The target is a transcriptional repressor from Archaea, or possibly one domain of it.

Target sequence: MIDKAKARRSTRQRRLIVDAVKHSLNHPSASDIYATLADSGIGIATIYRQLSALVEDGEIGSVKYQGEVRYDPIIQPHAHIVCSKCDKIWDVELPKEIKNLAPTNGSFEKLDVDLTWKGVCSDCR

Starting minibinder sequence: GPFTERKFEELLQRLSPEERADLERWRRFFARVMGEDPFSKDMIIFIKEMLRENGHYDLEEYFFNQ

A model of the two together, with the target as the first chain:
Amino acid sequence: MIDKAKARRSTRQRRLIVDAVKHSLNHPSASDIYATLADSGIGIATIYRQLSALVEDGEIGSVKYQGEVRYDPIIQPHAHIVCSKCDKIWDVELPKEIKNLAPTNGSFEKLDVDLTWKGVCSDCR
Amino acid sequence: GPFTERKFEELLQRLSPEERADLERWRRFFARVMGEDPFSKDMIIFIKEMLRENGHYDLEEYFFNQ
Repeated sequence: MIDKAKARRSTRQRRLIVDAVKHSLNHPSASDIYATLADSGIGIATIYRQLSALVEDGEIGSVKYQGEVRYDPIIQPHAHIVCSKCDKIWDVELPKEIKNLAPTNGSFEKLDVDLTWKGVCSDCR
Repeated sequence: GPFTERKFEELLQRLSPEERADLERWRRFFARVMGEDPFSKDMIIFIKEMLRENGHYDLEEYFFNQ
């Protein structure tokens, strides 16, 4: 009985966290998700545990920026632009030319590419 | 000062096997995402909260408050 209640709470918490990532207008950090869900009473360690599980399960993506993980609702291959001044991150399509340049190597069944452009956005000029 | 690999190993020695396995999993996850430095801000926040959740307030004080 206790295990069922714990499982239902965990499932509800996971759903809230997925929704917070997917409804974010920015690539949120775990701290951003924690702040968004402040009224839920979910602890930040639980948020980290659920976010990592979501990334490992392929339900959300992640991107590294300046020593922290930012979470990405888009799981299809794509690229990023980051402003070096304000740290906002934009999603952009991965150009077909880049996909077509992917190397082949018999030691690998699948290759992914991580492509990020850096610049200064119009708000920071 | 900064939280180092040496401090991490010392901390692990003071934890239960279950807590140790939890932190080792987290170190692997953050190393995979962050690359060279697994002791990023995210990892530090997680360690502190895990210590608090398990009642290890004096370990949190020892490792993070100087």

All structures and binding effects here are computational predictions, not experimental measurements.

Met34Pro is predicted to render the binder neither more nor less potent than the starting design, which remains the reference. Met34, in the binder's second helix, lies against target Lys64, Gly67, Glu68 and Val69 and forms a backbone hydrogen bond to Lys64. Proline keeps no stable contact, and binder Phe29, Arg32 and Val33 also lose interactions. The contacts do not explain why these losses are tolerated.

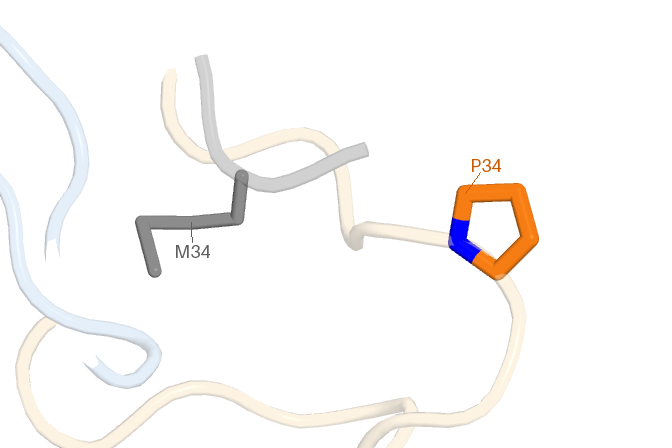
Met34Pro, with the old binder laid onto the new pose and no target residue near enough to draw; close-ups show old side chains in gray, new ones in orange and target residues in blue. Throughout, dashed lines are the polar contacts of just the one model drawn; the text follows the consensus of the predictions, so the two can differ.

The Phe46Glu variant is predicted to bind much less strongly than the reference. Phe46, in the binder's third helix, rests against Ala45, Tyr48 and Arg49 of a target helix. With glutamate, no reliable complex is obtained. A possible charge pair with Arg49 apparently cannot replace the ring's broad nonpolar surface.

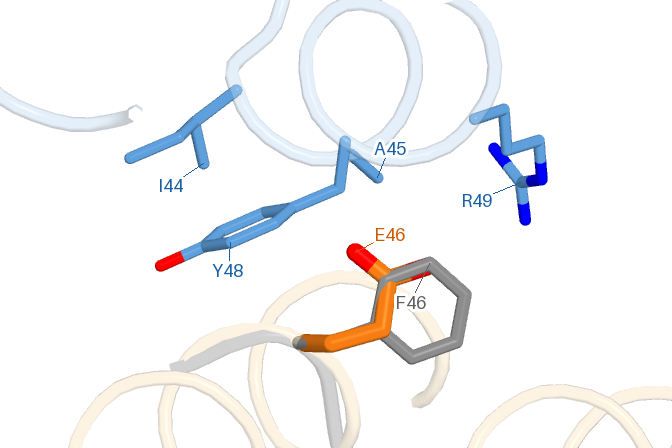
Phe46Glu laid onto the reference pose, with target Ile44, Ala45, Tyr48 and Arg49.

The likely effect of Asp42Val is that binding gets much weaker. Asp42, also in the third helix, hydrogen-bonds to target Tyr48 and to the backbone of Val69, and packs against these residues and Glu68. Valine is similar in size but its side chain cannot accept hydrogen bonds, which may be why the variant has no dependable pose.

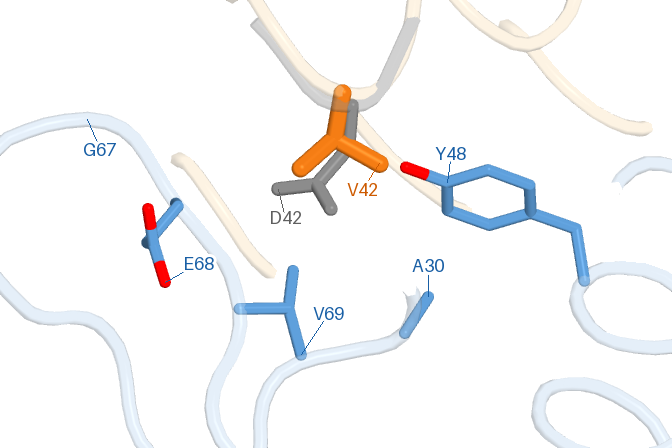
Asp42Val laid onto the reference pose, with target Ala30, Tyr48, Gly67, Glu68 and Val69.

The Phe46Tyr variant's predicted binding parallels that of the reference, and the mutation is not kept. Tyrosine preserves the packing against target Ala45, Tyr48 and Arg49 and adds a hydrogen bond to Arg49. Elsewhere, binder Glu36 gains a salt bridge to target Lys64, while binder Asp22 loses its bridge to Arg49 and Asp42 loses contact with target Glu68. Keeping the ring appears sufficient, with the other changes roughly cancelling.

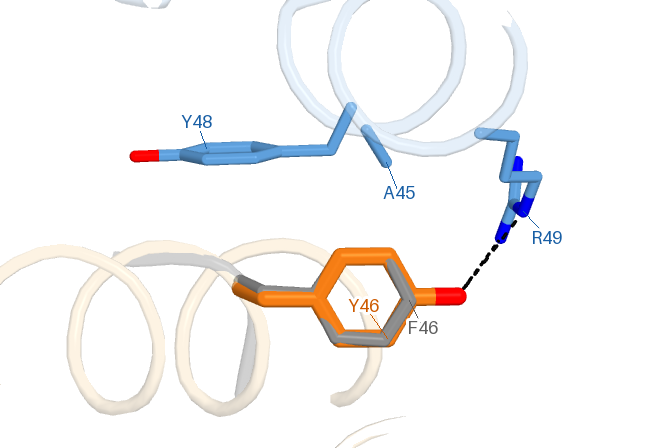
Phe46Tyr with target Ala45, Tyr48 and Arg49.

The computed binding call for Phe46Arg is a loss, and the variant cannot be placed on the target with confidence. Arginine removes the aromatic ring and would bring a positive charge close to target Arg49. Since glutamate also weakens predicted binding, the missing ring is a likelier common cause than the sign of the charge.

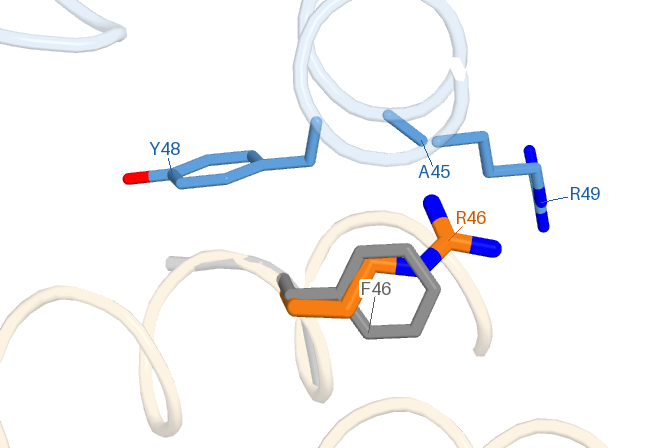
Phe46Arg laid onto the reference pose, with target Ala45, Tyr48 and Arg49.

For predicted binding, Trp26Phe is highly beneficial, and this variant becomes the reference. Trp26 projects from the second helix onto target Tyr48, Arg49 and Ser52, and phenylalanine touches the same residues. The smaller ring may sit more comfortably against the target helix, but the contacts alone do not account for so large a gain.

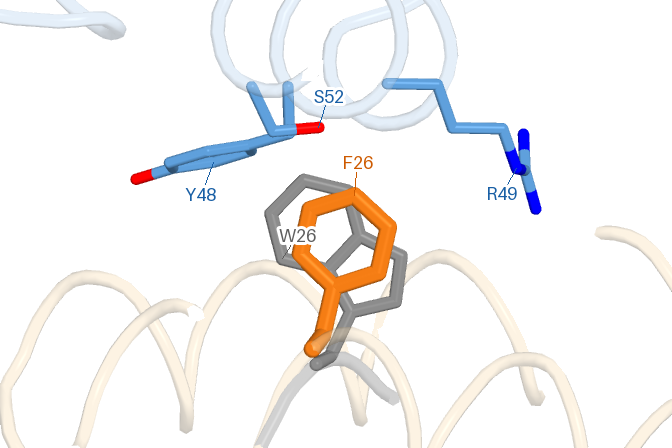
Trp26Phe with target Tyr48, Arg49 and Ser52.

Together, Asp22Asn and Ile45Ala render the binder far less potent in the prediction, leaving no credible pose. Asparagine removes the charge with which Asp22, in the second helix, pairs with target Arg49. Alanine removes most of the side chain with which Ile45, in the third helix, covers target Ile44 and Tyr48. Either change could be responsible.

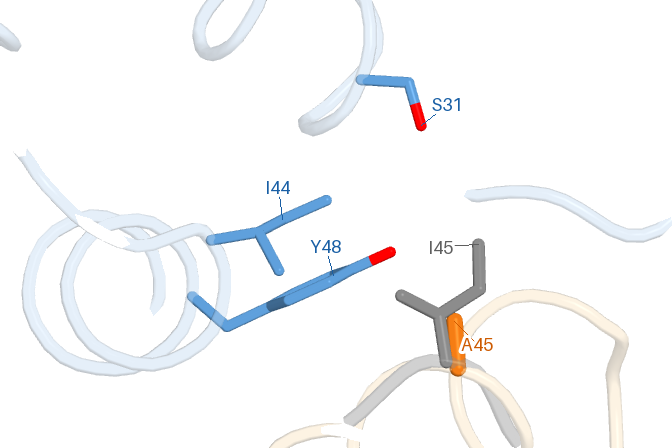
Ile45Ala laid onto the reference pose, with target Ser31, Ile44 and Tyr48.

It seems from the modelling that the variant carrying Val33His and Asp42Tyr binds much less strongly than the reference. Again the pose is uncertain. Histidine puts a larger, polar group where Val33 of the second helix meets target Val69, and tyrosine puts a bulky ring in place of the carboxylate that bonds to target Tyr48 and the Val69 backbone. The result agrees with Asp42Val, although the histidine may contribute.

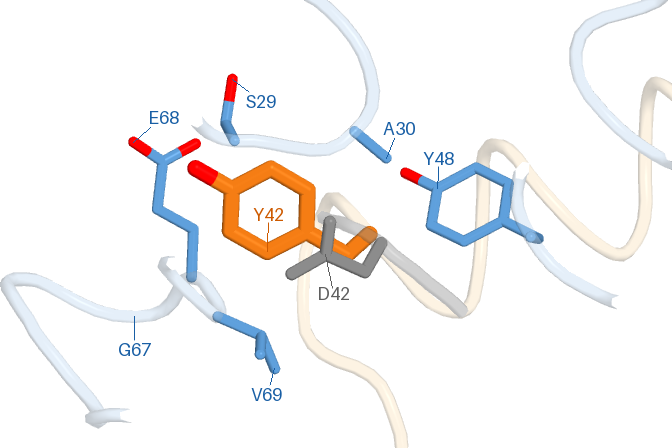
Asp42Tyr laid onto the reference pose, with target Ser29, Ala30, Tyr48, Gly67, Glu68 and Val69.

The likely effect of Ile45Thr is that binding gets neither stronger nor weaker, so isoleucine stays. Threonine is smaller and more polar but shares isoleucine's branched shape, and it still reaches target Ile44 and Tyr48. A modest branched side chain appears to be enough here.

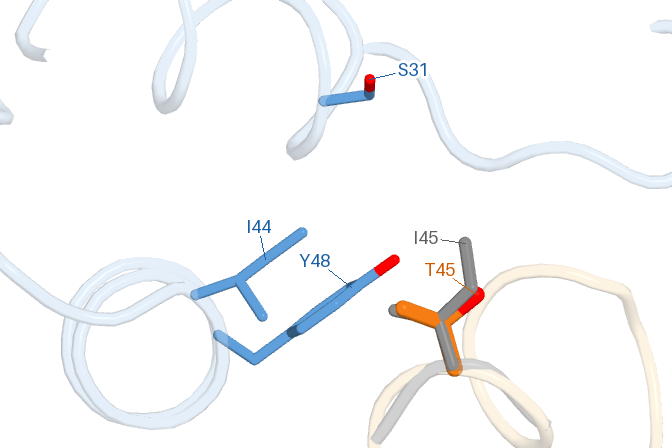
Ile45Thr with target Ser31, Ile44 and Tyr48.

The Met50Gln variant's computed binding underperforms that of the reference. Position 50, in the third helix, only grazes target Arg49 with either side chain, so the contacts offer no explanation. Methionine may instead support the binder's own packing in a way that polar glutamine cannot.

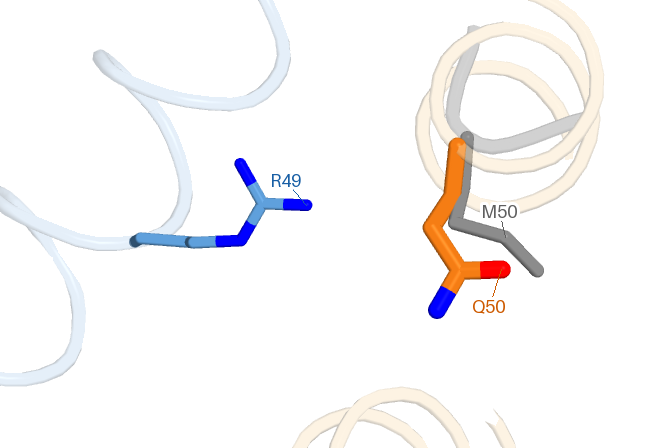
Met50Gln with target Arg49.

The predicted binding call for Pro38Glu is a gain, and the variant becomes the reference. Position 38 lies in the loop between the second and third helices, and neither residue makes lasting contact with the target. Nearby, however, binder Asp37 now packs and forms a salt bridge with target Lys64, and binder Ser40 hydrogen-bonds to the backbone of target Gly67. Some packing is lost: Phe26 on target Arg49, Phe30 on Tyr48 and Asp42 on Val69. Removing proline's backbone constraint plausibly lets the loop settle against the target's strands and the loop that joins them.

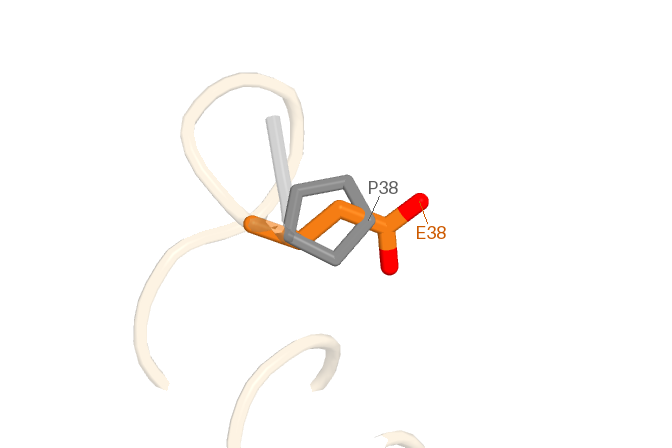
Pro38Glu, with no target residue near enough to draw.

For modelled binding, the combination of Phe30Gln and Glu53Asp is beneficial, and both mutations join the reference. In the second helix, Phe30 packs against target Val69, which glutamine only brushes. In the third, Glu53 forms a salt bridge with target Arg49, whereas the shorter aspartate merely skims Ala45. Binder Lys41 gains packing against target Glu68. With direct contact reduced at both mutated sites, the gain has no clear explanation and cannot be assigned to either mutation.

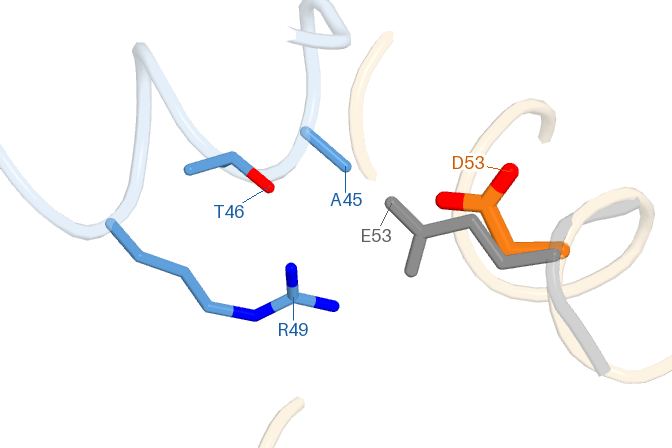
Glu53Asp with target Ala45, Thr46 and Arg49.

Asp37Tyr combined with Phe46Ile is predicted to render the binder far less potent. Tyrosine gives up the loop's salt bridge to target Lys64 and finds no stable partner. Isoleucine packs against target Ile44, Ala45 and Tyr48 but no longer against Arg49. The surrounding contacts shift too: binder Phe26 trades target Ser52 for Arg49, Phe29 gains Tyr48, Lys41 loses its hold on Glu68, and Arg25 comes close to the like charge of Arg49. This fits a preference for a ring at position 46, but the loop mutation could matter as much.

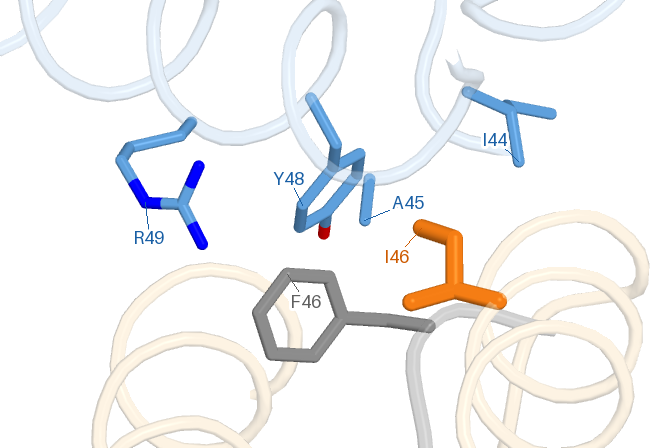
Phe46Ile with target Ile44, Ala45, Tyr48 and Arg49.

The Phe29Tyr variant appears, by computation, to bind much less strongly than the reference. Phe29, in the second helix, lies against target Ser52 and Val55. Tyrosine keeps these contacts and extends to Glu56, while binder Lys41 gains a backbone hydrogen bond with target Gly67. The added contacts do not explain the loss. One possibility is that the hydroxyl is crowded or partly buried without a hydrogen-bonding partner.

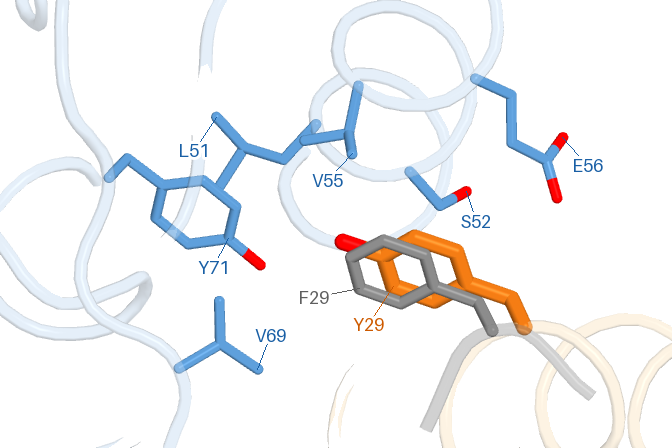
Phe29Tyr with target Leu51, Ser52, Val55, Glu56, Val69 and Tyr71.

The likely effect of Phe29Leu is that binding gets weaker. Leucine touches target Ser52 and Glu56 but misses Val55, and the salt bridge from binder Asp37 to target Lys64 disappears. Taken with the tyrosine result, this suggests a site that needs both the reach of a ring and a nonpolar tip.

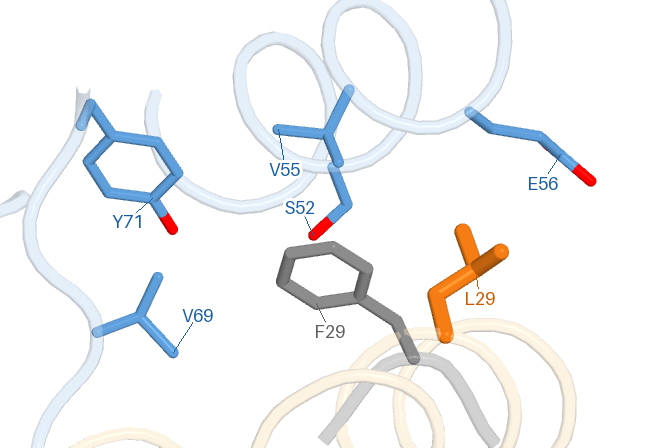
Phe29Leu with target Ser52, Val55, Glu56, Val69 and Tyr71.

With Arg25Lys and Phe46Gln together, predicted binding falls far short of the reference, and no trustworthy pose emerges. Arg25, in the second helix, hydrogen-bonds to target Ser52 and forms a salt bridge with Glu56. Lysine retains the charge but lacks the broad guanidinium group suited to serving both partners. Glutamine removes the ring that covers target Ala45, Tyr48 and Arg49. Given the earlier results at position 46, that change may be enough, so the cost of lysine remains unknown.

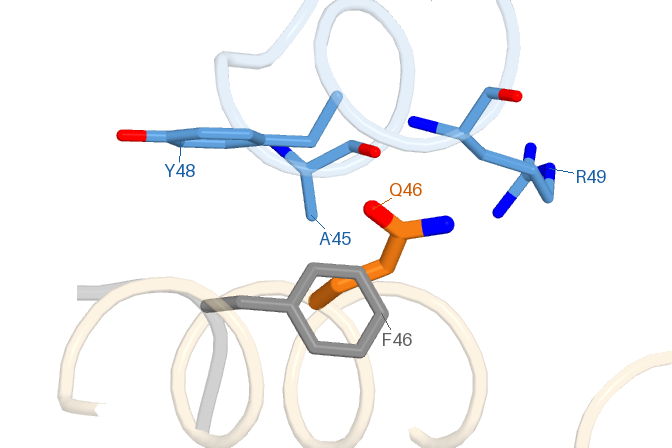
Phe46Gln laid onto the reference pose, with target Ala45, Tyr48 and Arg49.

The best design overall carries Trp26Phe, Phe30Gln, Pro38Glu and Glu53Asp. Its interface is modelled with confidence, and it is predicted to bind far better than the starting design.

Final sequence: GPFTERKFEELLQRLSPEERADLERFRRFQARVMGEDEFSKDMIIFIKEMLRDNGHYDLEEYFFNQ

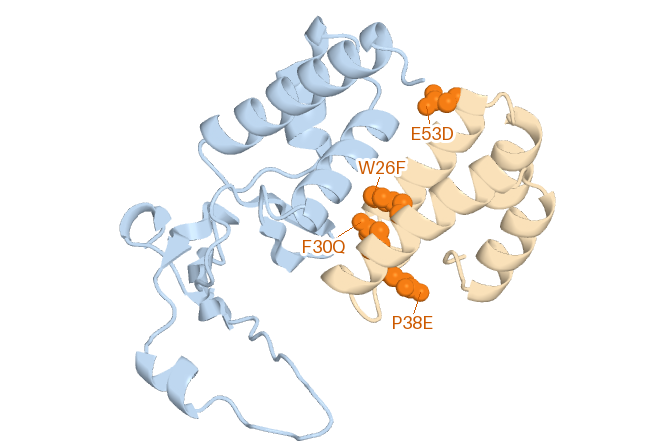
The final complex, with the target in pale blue, the binder in pale orange and side chains that differ from the start as orange spheres.

Against this target, the predictions favor aromatic packing along the helix that runs through Ala45, Tyr48, Arg49, Ser52 and Val55. Binder position 26 does better with phenylalanine than tryptophan, position 29 does better with phenylalanine than tyrosine or leucine, and position 46 accepts phenylalanine or tyrosine. Isoleucine or threonine at position 45 covers target Ile44 and Tyr48, and methionine is preferred to glutamine at position 50.

Among polar contacts, the predictions favor aspartate at binder position 42, bonded to target Tyr48 and the Val69 backbone. They also favor glutamate over proline at position 38, a change that accompanies contacts from binder Asp37 and Ser40 to target Lys64 and Gly67. The best design further pairs Asp22 with target Arg49, Arg25 and Arg32 with Glu56, and Lys41 with Glu68, though none of these bridges is tested alone. Met34, Phe30 and Glu53 all prove replaceable in the models, the last two as a pair. The changes to avoid are removing the ring at position 46, losing the carboxylate at position 42, and adding a hydroxyl to or shrinking the ring at position 29.